Biochemist: The target is an HTH MerR-type domain-containing protein: MLTFTRGKLSKMSGVHIETIRFYENEGVLPEPKRAHNGYRLYDKKYVLMLSFITEARKLDFSLKEIREIIKSLFEKQSKTEAEQLLEQKVEDIQHSIQELKKRKAAIQLLTKQTIANIS

The starting binder is a nanobody: QVQLQESGGGLVQPGGSLRLSCAASGFTISTYSMSWVRQAPGEGREWVSSIYFLVGLTYYADSVKGRFTIARDNVKNTLYLLMDSLKSDDTAVYYCARADFWSLDLSWGQGTQVTVSS

Backbone model:
């Protein structure tokens, strides 16, 4: 099994080493195995996890949401739970879209009512 | 079978341009996050650029920003790396990589050699 140091993981993933440390400290990245000399051993799954975290952050997933998805897929090995968490995010976004549409319509109506009531 | 086949490498002078291609088979390229990774002689593999499948956002290593462009052609199922203003430091074997988060798989092809020298 191919393993990396944190420095090589940073180069391979394109994620800065301090960002990797931040994700470890926040519990978003799970604890890696360690070599007999105590060095952290990252495998290709960590490249996949960092790729996912990068994309999810651009989609405005919270660190908590990302942590739960990573834990479900990589620690619990439950694709079903991970899929349910993603579906919930889609539903949350859909709800937000509908709420924003309602706000837009309300403001447009208020503008029309204000204009009509000018005397 | 999932296959990735890189091509388009070669010898070019500094300041020159190349277009790398990665023909994908066995899967639809638009449904995966795709990357270019390179390996210079005596070095580990280094990330160059990615295009993410969800929103098509593109990202670049600082060392190549403004010079390289990642693109995909969904009809031809092919990933590209357009390289301009090439420098000697860009000399490497370039690999196309597919990240499959759900199957926990990271795949890449055989690579294509890019050599930038005068």
């Amino acid at each position: 099994m191919l393993t990396f140091t944190r420095g090589k993981l940073s180069k391979m993933s394109g994620v800065h080493i301090e960002t990797i440390r931040f994700y470890e400290n926040e519990g978003v990245l799970p604890e890696p195995k360690r070599a007999h000399n105590g060095y952290r051993l990252y495998d290709k799954k960590y490249v996949l996890m960092l790729s996912f975290i990068t994309e999810a952050r651009k989609l405005d997933f919270s660190l908590k949401e990302i942590r739960e998805i990573i834990k479900s897929l990589f620690e619990k090995q439950s694709k079903t739970e991970a899929e349910q968490l993603l579906e919930q995010k889609v539903e949350d976004i859909q709800h937000s879209i509908q709420e924003l549409k309602k706000r837009k319509a309300a403001i447009q109506l208020l503008t029309k009512q204000t204009i009509a009531n000018i005397s | 079978q999932v296959q990735l086949q890189e091509s388009g490498g070669g010898l070019v002078q500094p300041g020159g341009s190349l277009r790398l291609s990665c023909a994908a088979s066995g899967f639809t390229i638009s449904t995966y996050s795709m990357s270019w990774v390179r390996q210079a002689p005596g070095e580990g593999r280094e990330w160059v650029s990615s295009i993410y499948f969800l929103v098509g956002l593109t990202y670049y290593a600082d060392s190549v920003k403004g010079r390289f462009t990642i693109a995909r052609d969904n009809v031809k199922n092919t990933l590209y790396l357009l390289m301009d203003s090439l420098k000697s430091d860009d000399t490497a074997v370039y690999y196309c990589a597919r990240a499959d988060f759900w199957s926990l798989d990271l795949s890449w092809g055989q690579g294509t050699q890019v050599t930038v020298s005068s």

How does it sit on the target?

Structural biologist: Numbering each chain sequentially, the binder's CDR3 puts Phe101, Trp102 and Leu104 against a hydrophobic helical surface that includes target Leu48, Leu73 and Phe74. CDR2 lies over target Glu55, Lys58 and Leu59, while the framework meets the stretch from target Lys11 to Gly14. All structures and outcomes here come from computation, not from laboratory measurement.

Biochemist: With that design as the current lead, what does L54Q do in CDR2?

Structural biologist: Predicted binding is essentially unchanged. Leu54 rests against target Glu55 and Leu59 and hydrogen-bonds to that glutamate through its backbone. Gln54 makes no lasting contact, so those interactions seem to contribute little overall. Only improvements are carried forward, and the current lead stays.

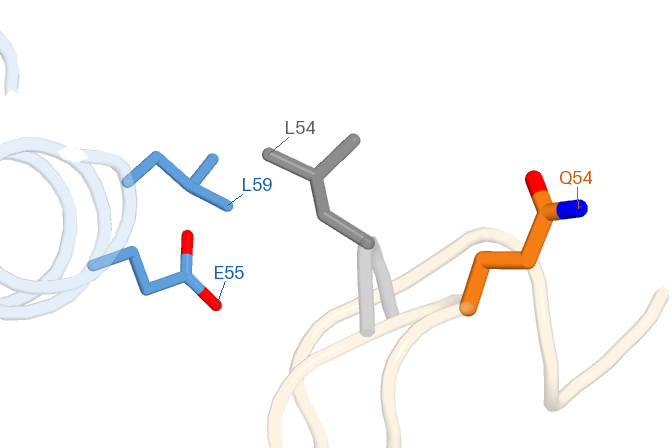
L54Q near target Glu55 and Leu59, with the old side chain gray, the new one orange and target residues blue. Each close-up shows one of several predicted models, with close polar atoms joined by dashes; the discussion ignores those that don't recur across predictions.

Biochemist: What about D105G in CDR3?

Structural biologist: Computed binding goes down. Asp105 forms a salt bridge with target Lys44, whereas the glycine mutant cannot be placed reliably. Losing the side chain or loosening the loop could be responsible.

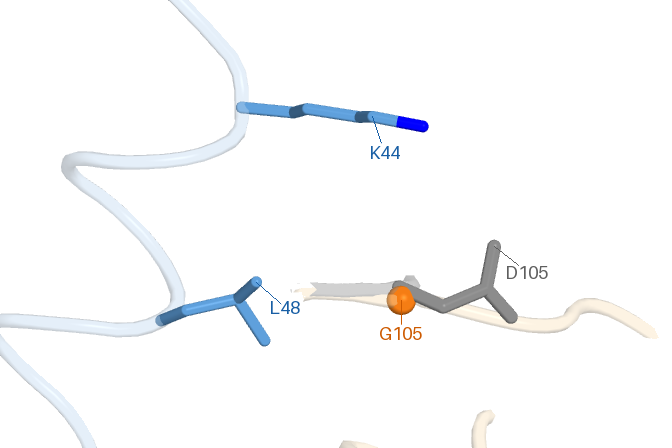
D105G beside target Lys44 and Leu48.

Biochemist: And D105T?

Structural biologist: The modelled interaction is about as strong as before. Thr105 only grazes target Leu48, the salt bridge is gone, and binder Leu106 also loses touch with target Lys44. The charge therefore looks dispensable, at least with a small polar replacement.

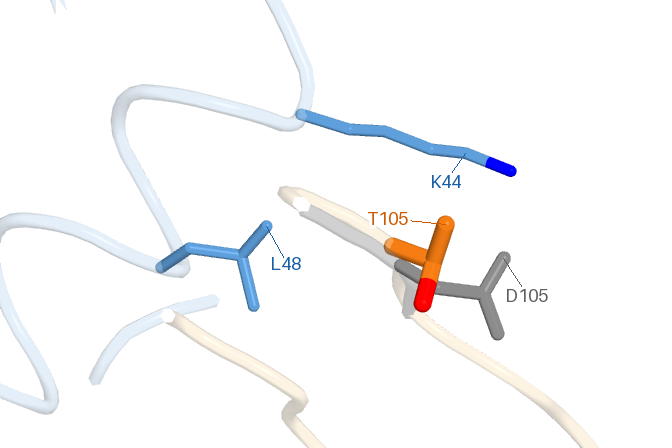
D105T with target Lys44 and Leu48.

Biochemist: How does D105I compare?

Structural biologist: It is a far poorer predicted binder than the current lead. The salt bridge to target Lys44 is impossible, and no dependable arrangement emerges. Threonine is also uncharged and beta-branched, so the likelier problem is isoleucine's greater hydrophobic bulk. Asp105 stays.

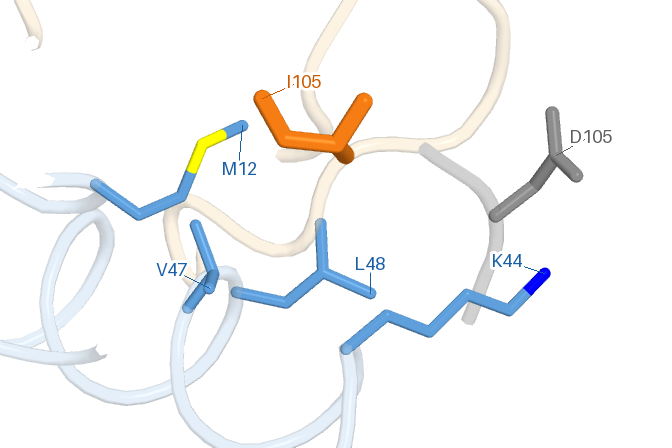
D105I laid onto the earlier design's pose, with target Met12, Lys44, Val47 and Leu48.

Biochemist: What happens next door with L104T?

Structural biologist: Computed binding holds roughly steady. Thr104 touches target Phe74 just as leucine does, although binder Trp102 loses its backbone hydrogen bond to target Lys79. Leucine apparently offers little here that a smaller residue cannot.

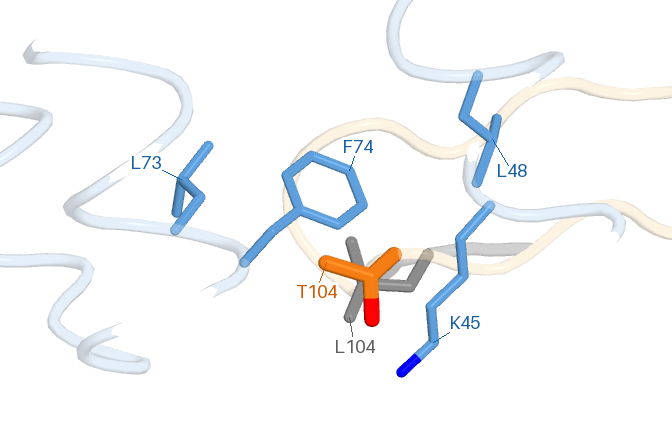
L104T among target Lys45, Leu48, Leu73 and Phe74.

Biochemist: And W102P, in the same loop?

Structural biologist: Predicted binding is reduced. Trp102 lies against target Leu73, Ala82 and Leu86, besides bonding to target Lys79, while the proline mutant's placement is uncertain. Proline removes a broad hydrophobic ring and restricts the backbone, and either could explain the drop.

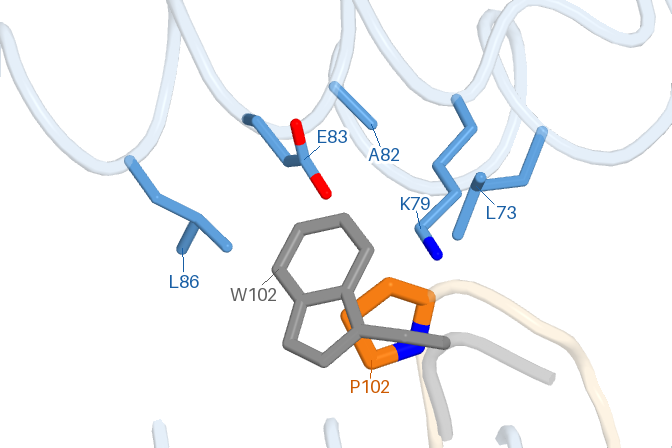
W102P with target Leu73, Lys79, Ala82, Glu83 and Leu86.

Biochemist: Back in CDR2, what does Y52A do?

Structural biologist: It makes little difference to predicted binding. Binder Tyr52 contacts target Thr54 and Glu55, and alanine keeps only the latter. The aromatic ring appears to carry little of the interface.

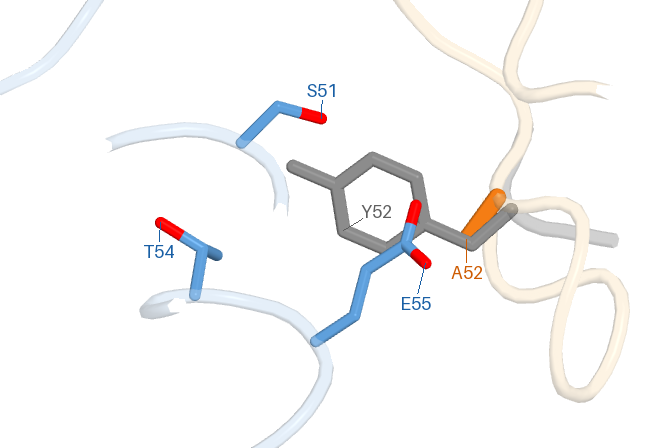
Y52A near target Ser51, Thr54 and Glu55.

Biochemist: How about F101V in CDR3?

Structural biologist: The modelled interaction stays about level. Phe101 reaches target Leu48, Phe52, Leu73 and Phe74; valine keeps the phenylalanines but loses the leucines. A smaller hydrophobic residue may suffice. The starting design is still the current lead.

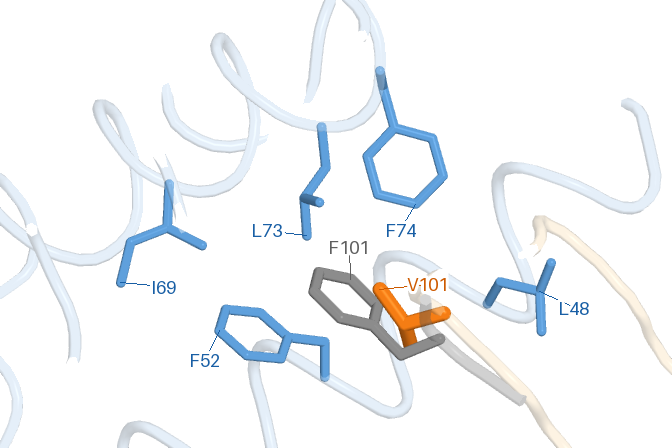
F101V among target Leu48, Phe52, Ile69, Leu73 and Phe74.

Biochemist: What does L54P do?

Structural biologist: Predicted binding is improved, and this mutant becomes the current lead. Pro54 merely brushes target Glu55, giving up leucine's backbone hydrogen bond there and its contact with target Leu59. Binder Ser33 loses its hydrogen bond to the same glutamate. These contacts do not explain the gain. Since glutamine brings no benefit, proline may help by constraining the shape of CDR2.

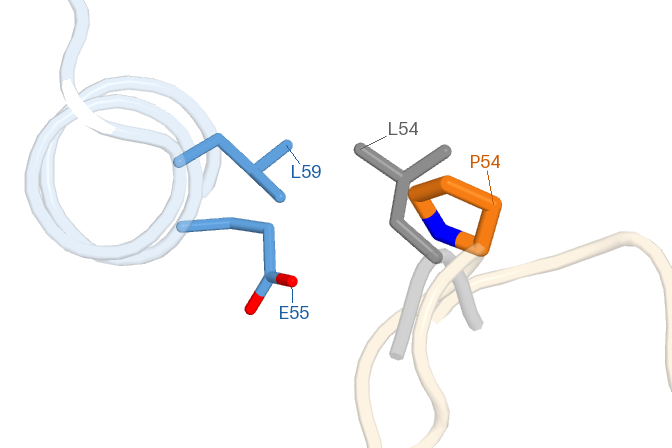
L54P beside target Glu55 and Leu59.

Biochemist: With Pro54 in place, what about F53G?

Structural biologist: Computed binding hardly moves. Phenylalanine and glycine alike only skim target Glu55 from this CDR2 position. In the binder, Ser33 regains its hydrogen bond, while Val55 loses target Leu59 and Phe101 loses target Ile69. Those shifts may offset each other, and Phe53 stays.

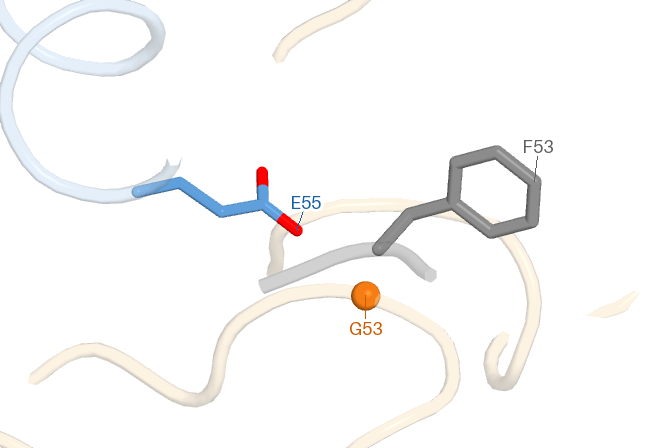
F53G near target Glu55.

Biochemist: And L106F in CDR3?

Structural biologist: The modelled interaction gets weaker. Both side chains sit against target Lys44, Val47 and Leu48, so the contacts offer no clear reason. A rigid, flat ring may fit this helical surface less comfortably than leucine.

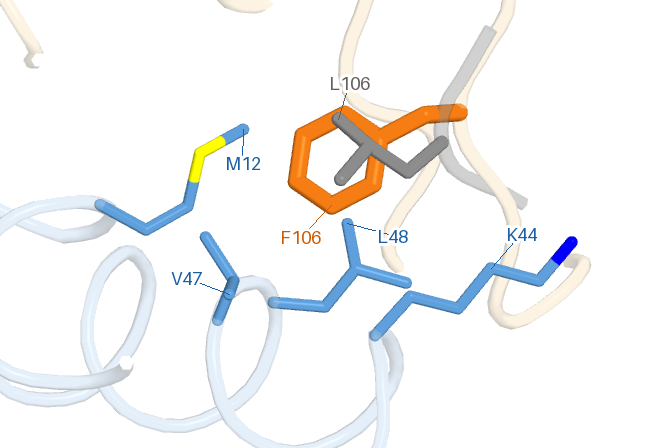
L106F with target Met12, Lys44, Val47 and Leu48.

Biochemist: What comes of F53Y?

Structural biologist: This mutant is a poorer predicted binder. Tyr53, like Phe53, scarcely meets target Glu55. Binder Val55 loses target Leu59, but that also happens with the tolerated glycine, so the cost of the added hydroxyl remains unexplained.

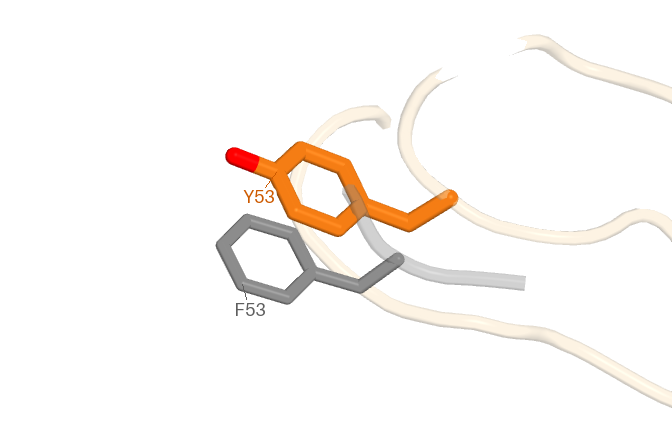
F53Y, with no target residue close enough to be drawn.

Biochemist: What about L104W?

Structural biologist: Computed binding goes up, so Trp104 joins Pro54 in the current lead. Where leucine touches only target Phe74, tryptophan also reaches target Lys45, Leu48, Met49 and Leu73, and makes a backbone hydrogen bond to target Lys44. Its large ring probably covers hydrophobic surface that neither leucine nor threonine can span.

Other binder residues adjust. Phe101 trades target Ile69 and Phe74 for Ile70, Trp102 picks up target Ile69, Ser33 bonds to target Glu55 again, and Val55 leaves target Leu59.

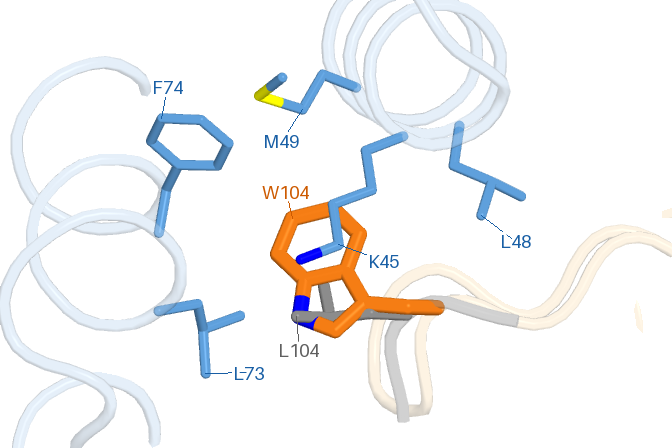
L104W among target Lys45, Leu48, Met49, Leu73 and Phe74.

Biochemist: How does S33L fare in CDR1?

Structural biologist: Predicted binding is reduced. Serine's hydrogen bond to target Glu55 gives way to a glancing contact with target Ser51. Binder Tyr59 gains contact with target Glu55, but binder Tyr52 loses target Thr54, and Trp104 loses its backbone bond to target Lys44. Because L54P sheds the serine's bond without a net penalty, leucine's bulk may be the real difficulty.

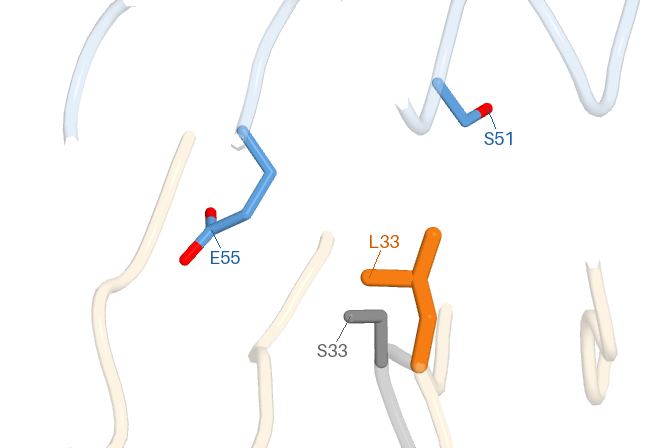
S33L near target Ser51 and Glu55.

Biochemist: And V55T in CDR2?

Structural biologist: The modelled interaction gets stronger, and the current lead takes on this substitution. Val55 has no persistent target contact by now, whereas Thr55 hydrogen-bonds to target Glu55 and nestles against it and target Leu59. Threonine swaps a methyl for a hydroxyl, which plausibly suits the nearby carboxylate without adding bulk. Binder Tyr59 also gains a hydrogen bond to that glutamate as Ser33 loses its own, and binder Tyr52 shifts from target Thr54 to Ser51.

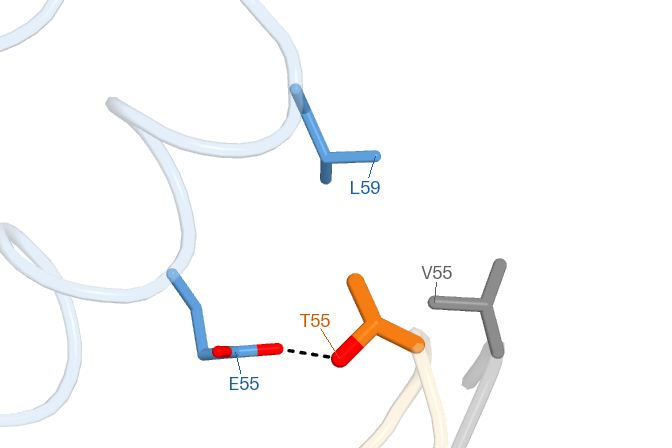
V55T beside target Glu55 and Leu59.

Biochemist: What does Y59A do in that loop?

Structural biologist: Predicted binding is about the same, so Tyr59 stays. Alanine gives up the hydrogen bond to target Glu55 and the contact with target Lys58, finding no stable partner. In the binder, Pro54 settles against target Glu55, while Tyr52 loses target Ser51 and Trp102 loses target Phe52. The tyrosine's hydrogen bond thus seems optional.

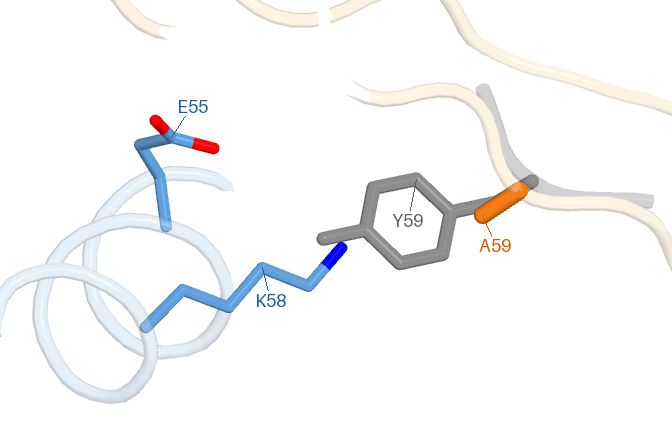
Y59A near target Glu55 and Lys58.

Biochemist: Which design ranks highest overall?

Structural biologist: The one carrying L54P, V55T and L104W, a far better predicted binder than the start, with a confidently modelled interface: QVQLQESGGGLVQPGGSLRLSCAASGFTISTYSMSWVRQAPGEGREWVSSIYFPTGLTYYADSVKGRFTIARDNVKNTLYLLMDSLKSDDTAVYYCARADFWSWDLSWGQGTQVTVSS

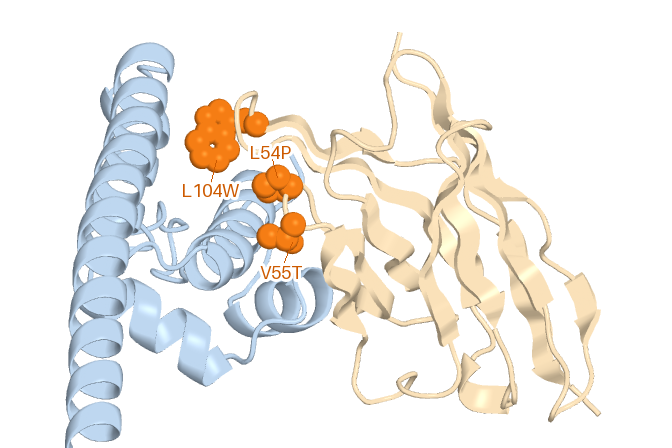
The final complex, with the target pale blue, the binder pale orange and the side chains changed by L54P, V55T and L104W as orange spheres.

Biochemist: So what does this target want from a binder?

Structural biologist: The predictions favor broad hydrophobic coverage of its helices by CDR3: tryptophan at binder positions 102 and 104, leucine at 106, and a nonpolar residue at 101. In CDR2 they favor proline at 54, perhaps for loop shape, and threonine at 55, offering a small hydroxyl-bearing side chain to target Glu55. Framework Trp47 and Trp108 contact the target from Lys11 to Gly14, though no mutant tests them.

The binder's aromatic rings at 52, 53 and 59 each look dispensable in the design where they are tested, and position 105 seems to need a small polar side chain more than a charge. The predictions argue against glycine or isoleucine at 105, proline at 102, and enlarging the binder's Ser33 to leucine, Phe53 to tyrosine or Leu106 to phenylalanine.